# Mutating a nanobody against a DUF2283 domain protein

The target is a DUF2283 domain-containing protein from Caldilineaceae bacterium.

Target sequence: MKIEFDQVADAIYIRLKDGDVFDTRDVGTGVFVDVDEQDEPIGIEILNASKRFTIQDLTRFTFDFVQTPATVA

Starting nanobody, numbered sequentially: QVQLQESGGGLVQPGGSLRLSCAASGRDVSNYRMSWFRQAPGKEREFVATAGGRDGKTFYADSVQGRFTVSRDNAKNTVYLQMNSLKPEDTAVYYCAIRDDSSKELFHYYWGQGTQVTVSS

Predicted starting complex, target first:
Amino acid sequence: MKIEFDQVADAIYIRLKDGDVFDTRDVGTGVFVDVDEQDEPIGIEILNASKRFTIQDLTRFTFDFVQTPATVA
Amino acid sequence: QVQLQESGGGLVQPGGSLRLSCAASGRDVSNYRMSWFRQAPGKEREFVATAGGRDGKTFYADSVQGRFTVSRDNAKNTVYLQMNSLKPEDTAVYYCAIRDDSSKELFHYYWGQGTQVTVSS
């Protein structure tokens, strides 16, 4: 998974997996999903990124696992 | 390797119209989303409009909604921007762009050279 910010286009791209883009779905409001021939998502493009996110949002990344507490037998 | 060439810019009075063209070469662009951006002097480049590839969908910046229309002619490998009811704040260099995903390493916009639009009395 790779996240790219193109400062000239003011766009974020989130590459979810490798694959050839077959089509692009418009979600609305400048968000687009690239899909393969099986309609599975390959990537997400977000336009107008500087209008939606602060610089801190764009330069900070956190990955959290949400876990269910284990039950003691 | 895709190459983009914009044309159709010029000087126009407020309320006038222009039609910009973006001719693509080096690749068939019919299935790719193609977009228009603009850059006014001293400002950052901003999104204007996009023409979808296979889905045919369009999307417009709020500042141009209802006044600009993007279209494409796949037989000519060309995308158009019809600009109506032009205002002085539309004055900018207009760039055509394609997001080329043929390289599996990176997604990048490729840009044309731009065409100047000036809206002035």

All structures and binding effects described here are computed predictions, not experimental measurements.

## R99V/D101Y

In CDR3, R99 lies against target Y13 and forms salt bridges with target D34 and E45, while D101 touches target V21. The double mutant ranks about level with the starting nanobody, which remains the template, the best design so far. V99 only grazes E45, but Y101 contacts Y13 and V21 and hydrogen-bonds to D34, and binder R33 also pairs with D34. These gains may offset the lost salt bridges.

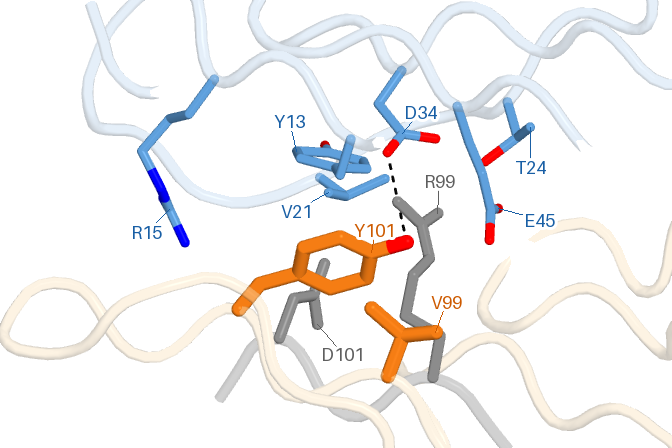
R99V/D101Y near target Y13, V21, D34 and E45, with old side chains gray, new ones orange and target residues blue. In every panel, a dashed line is a polar contact in that particular model; only those that persist from model to model count as bonds in the text.

## F59L/R99I/D101N

F59 in CDR2 rests on the target loop at T29 and G30, and is replaced along with R99 and D101. The combination is predicted to be neutral and is set aside. Its binding geometry is too uncertain to reveal any compensation.

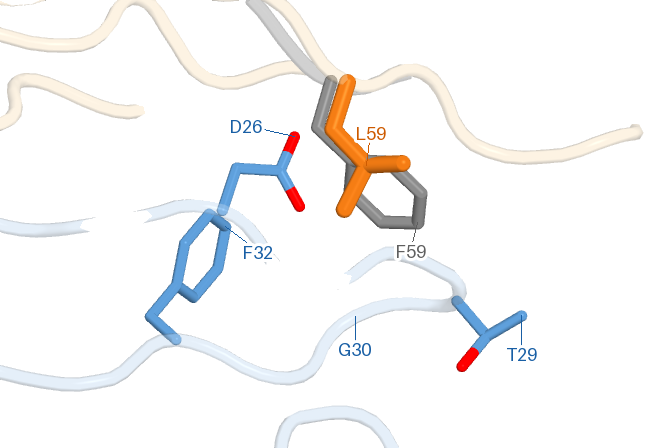
F59L beside target T29, G30 and F32.

## R33Y/Y109N

R33 in CDR1 contacts target F32 and pairs with target E45. Y109 in CDR3 hydrogen-bonds to the same glutamate and touches target A9. The modelled interaction gets weaker. No reliable complex emerges, but disturbing both partners of E45 is a plausible cause.

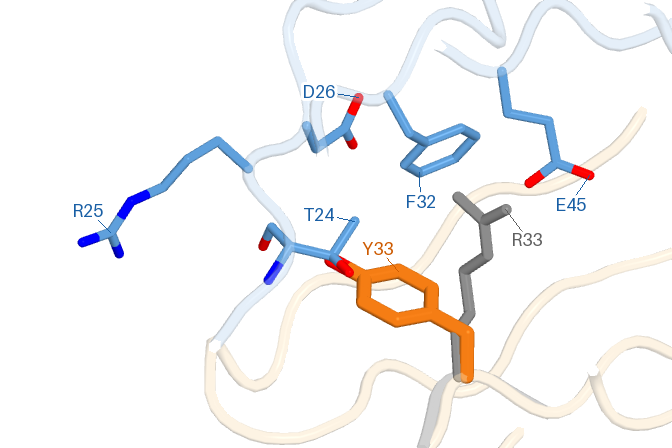
R33Y overlaid on the template's pose, near target T24, F32 and E45.

## T50M/R54D/E105A

In CDR2, T50 touches target F32, and R54 lies along target F22 and D23, hydrogen-bonding to the F22 backbone. E105 in CDR3 makes a backbone hydrogen bond with target K2. The ranking hardly moves, so the template stays. M50 still meets F32, whereas D54 and A105 make no lasting contact. Gains elsewhere, including a salt bridge from framework E46 to target K51, may compensate.

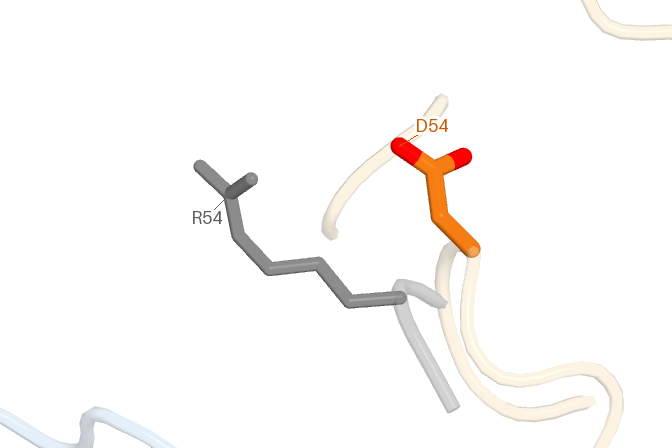
R54D, with the old binder overlaid on the new pose and no target residue near enough to draw.

## F59Y/R99F/Y109N

These mutations alter the F59 contact with target T29 and G30, the R99 salt bridges and the Y109 hydrogen bond. Together they are predicted to diminish binding. The pose is unresolved, though losing polar partners for target D34 and E45 could be responsible.

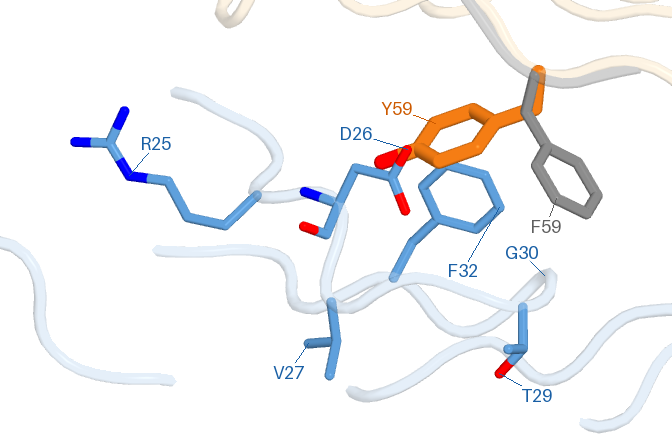
F59Y overlaid on the template's pose, near target T29, G30 and F32.

## K57V/F59P/R99Q

K57 in CDR2 leans on target D26, F59 covers the nearby target loop, and R99 pairs with target D34 and E45. This design ranks lower and cannot be placed with confidence. It removes positive charge facing an acidic surface, and proline may also distort the binder's backbone.

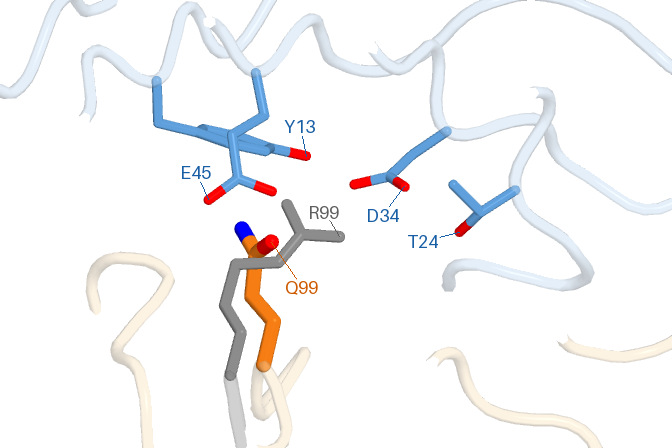
R99Q near target Y13, D34 and E45.

## R54E/R99F/Y109W

R54 borders target F22 and D23, while R99 and Y109 converge on target E45. Replacing them is predicted to be deleterious. Without a dependable pose, the likeliest explanation is a general one: the binder becomes more negative against a carboxylate-rich face.

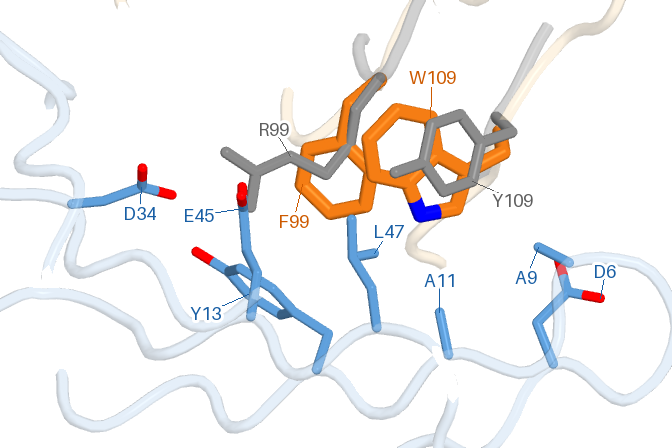
R99F and Y109W near target A9, Y13, D34 and E45.

## F59W/K104Y

F59 sits on target T29 and G30, and K104 in CDR3 only brushes target R15 and D20. Predicted binding is essentially unchanged, and neither mutation is kept. The larger rings bring no evident advantage, although their placement is uncertain.

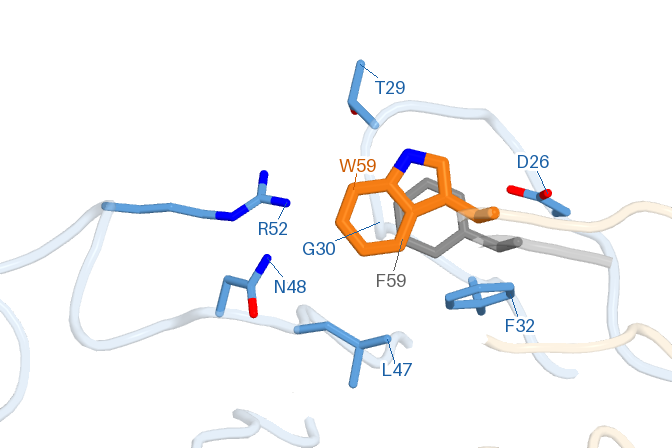
F59W near target T29, G30, F32 and L47.

## D55N/F107W/Y109R

D55 in CDR2 skims the target strand from D23 to D26. In CDR3, F107 lies on target Y13 and R15, and Y109 contacts target A9 and E45. The design ranks about the same and is not adopted. N55 hydrogen-bonds to D23, W107 keeps the old contacts, and R109 forms salt bridges with target D6 and E45. Burying charges carries a desolvation cost, which may explain why these pairings bring no net gain.

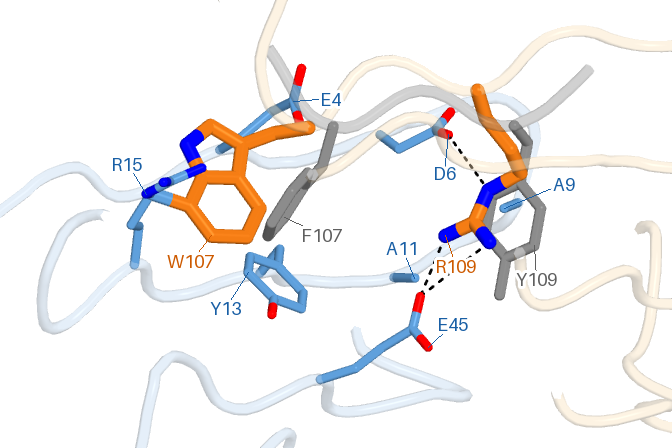
F107W and Y109R near target D6, Y13, R15 and E45.

## R54S/D55E/Y109K

R54 contacts target F22 and D23, D55 grazes the same strand, and Y109 bonds to target E45. With all of them replaced, the modelled interaction gets weaker and no trustworthy pose is found. Since arginine was tolerated at 109 in another combination, positive charge there appears to be no guarantee of a good fit.

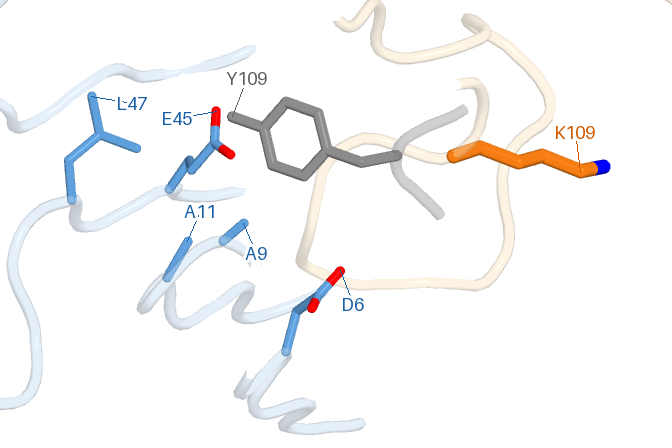
Y109K overlaid on the template's pose, near target D6, A9 and E45.

## R33K/L106G

R33 engages target F32 and E45, while L106 in CDR3 is only in glancing contact with target K2 and E4. The pair is predicted to boost binding and gives a new template. K33 preserves both interactions and also reaches target T24. G106 makes no stable contact, but binder F107 now meets E4. Glycine may let the loop settle differently, though the two effects cannot be separated.

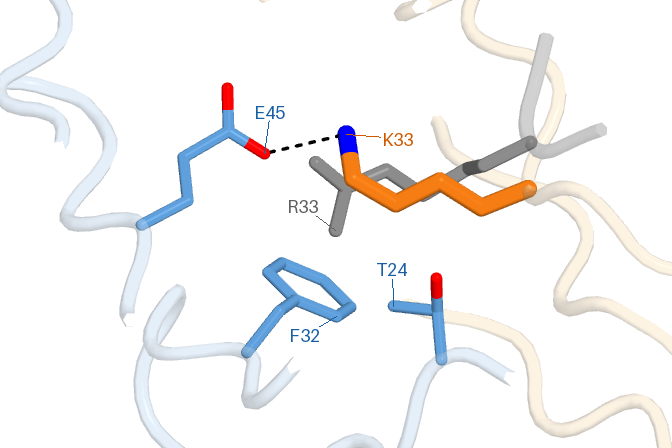
R33K beside target T24, F32 and E45.

## Y32G/R54L/R99H

Y32 in CDR1 touches target V21, R54 lies on target F22 and D23, and R99 pairs with target D34 and E45. The design ranks below the template. Its pose is ambiguous, but glycine removes a packing surface, and the shorter, mostly uncharged histidine probably cannot sustain the salt bridges.

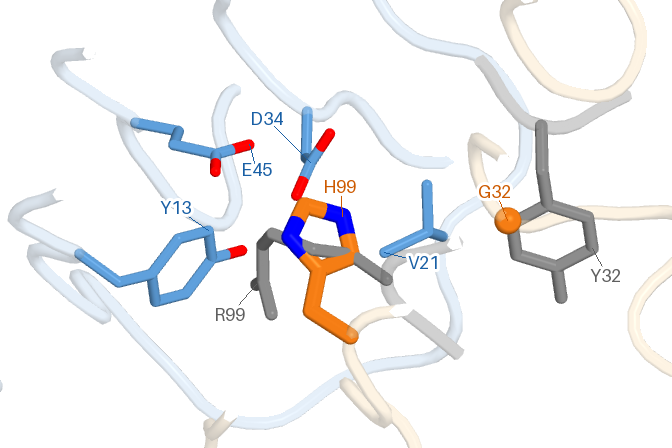
Y32G and R99H near target Y13, V21, D34 and E45.

## N31M/R54P/R99E

N31 in CDR1 lies at the fringe of target F22 to T24, and changes together with R54 and the salt-bridging R99. The mutations are predicted to be deleterious, and leave no convincing complex. Glutamate at 99 would face target D34 and E45, presumably turning attraction into repulsion.

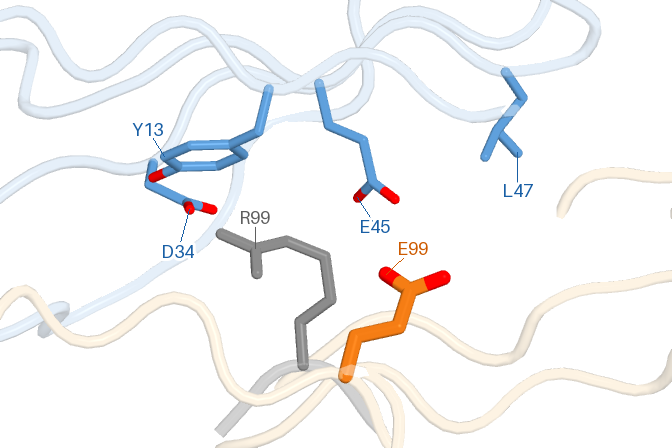
R99E near target Y13, D34 and E45.

## N31L/D101N/S103R

N31 is peripheral, and S103 in CDR3 has no consistent partner. D101 touches target V21 but sits close to the like charge of target D34. The modelled interaction gets stronger, and all three mutations enter the template. N101 hydrogen-bonds to target Y13, R15 and D34, while R103 contacts target G19 and forms a salt bridge with target D20. L31 stays clear of the target.

Relieved repulsion and the new ion pair probably both help. D101N also appeared in an earlier neutral design that lacked R99, so its value may depend on its neighbors.

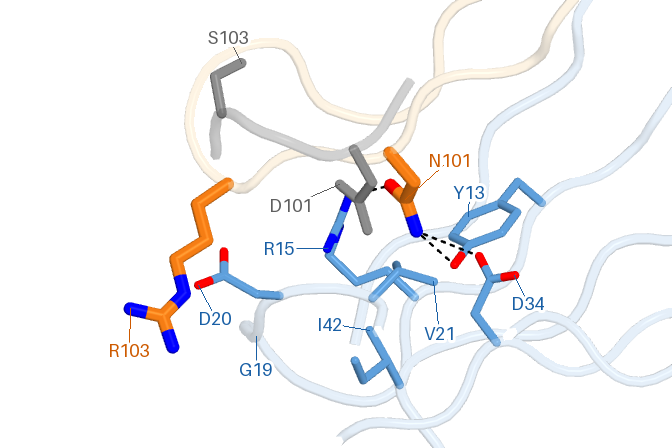
D101N and S103R near target Y13, R15, D20 and D34.

## K33P/G52L/K57S

K33 contacts target T24, F32 and E45. In CDR2, G52 makes no steady contact, and K57 rests on target D26 and hydrogen-bonds to its backbone. This design ranks higher and becomes the template. P33 retains only T24 and S57 scarcely reaches D26, but L52 spreads across target T24, R25, D26 and F32. The added nonpolar packing may outweigh the lost salt bridge and hydrogen bond.

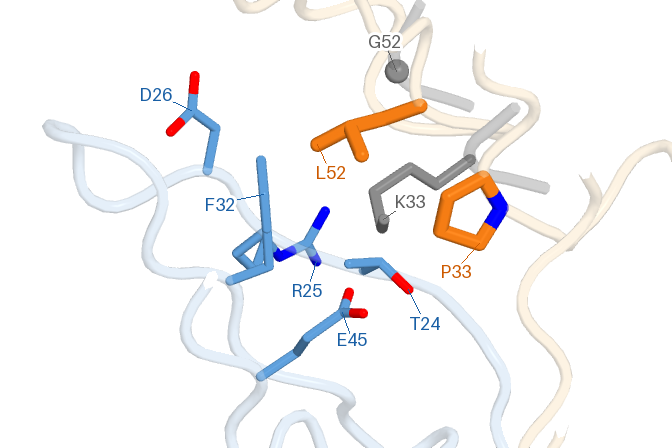
K33P and G52L near target T24, D26, F32 and E45.

## T50S/D55Q

T50 touches target F32, and D55 now makes backbone-mediated hydrogen bonds with target D23 and D26. The changes are predicted to be beneficial and are carried forward. S50 keeps its contact, Q55 disengages, and binder Y109 gains packing against target E45. The contacts alone explain little, though removing a negative charge near the target's aspartates may help.

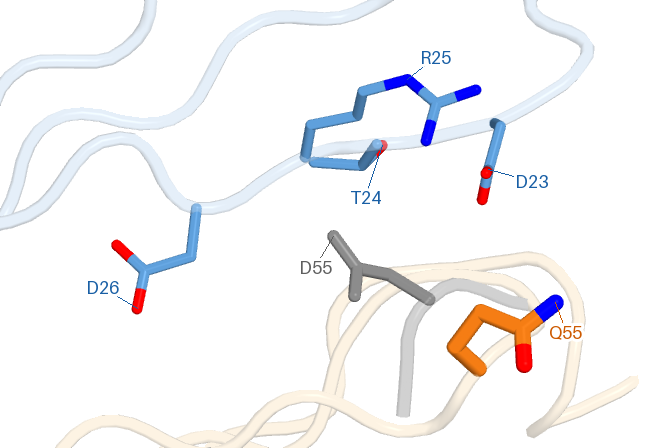
D55Q beside target D23, T24, R25 and D26.

## S50T/F107Y/H108K

S50 contacts target F32, F107 covers target E4, D6, A11 and Y13, and H108 in CDR3 has no regular partner. The design ranks lower, so the template is retained. T50 still touches F32, and K108 finds no partner. Y107 hydrogen-bonds to target E45 but leaves D6 and A11, while binder R103 loses its packing on target D20. The hydroxyl may draw the ring from a better position, although the other mutations could contribute.

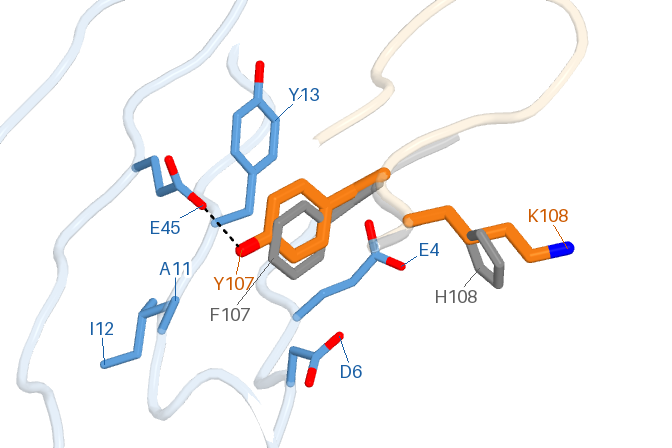
F107Y and H108K near target E4, D6, A11, Y13 and E45.

## The resulting nanobody

The best design carries N31L/R33P/T50S/G52L/D55Q/K57S/D101N/S103R/L106G. It ranks far above the starting nanobody, and its interface is predicted with moderate confidence.

Final sequence: QVQLQESGGGLVQPGGSLRLSCAASGRDVSLYPMSWFRQAPGKEREFVASALGRQGSTFYADSVQGRFTVSRDNAKNTVYLQMNSLKPEDTAVYYCAIRDNSRKEGFHYYWGQGTQVTVSS

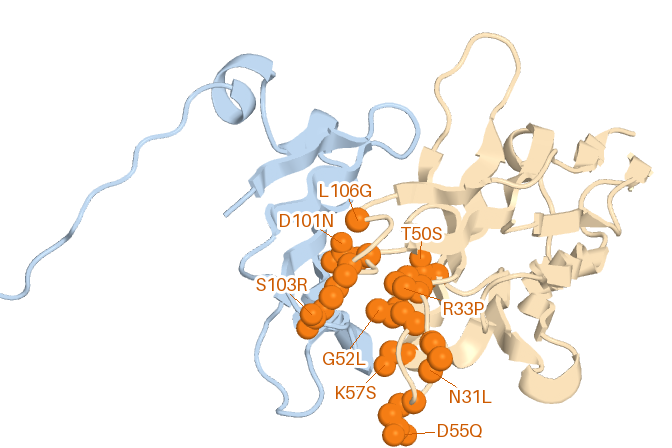
The final complex, with the target pale blue, the binder pale orange and mutated side chains as orange spheres.

## What the target asks of a binder

The predictions favor cationic or hydrogen-bonding side chains opposite the target's acidic residues. Binder R99 pairs with target D34 and E45, the neutral amide of N101 links target Y13, R15 and D34, and R103 meets target D20. Y109 supplies both a hydrogen bond to target E45 and a ring against target A9, while R54 holds the strand at target F22 and D23.

Nonpolar packing surrounds this polar center. Binder L52, F59 and the small S50 gather around target F32, P33 meets target T24, and F107 covers target A11 and Y13. Framework F37, R45 and W111 contact target V8 or A9, and F47 meets target L47.

The predictions argue against acidic residues at 99 and 101, and lean toward a neutral residue at 55. No design replacing R54, F59, R99 or Y109 ranks higher, although some are neutral. Extra salt bridges or hydrogen bonds do not ensure a predicted gain, especially when packing is lost. Because every design combines mutations, these preferences for individual positions remain inferences.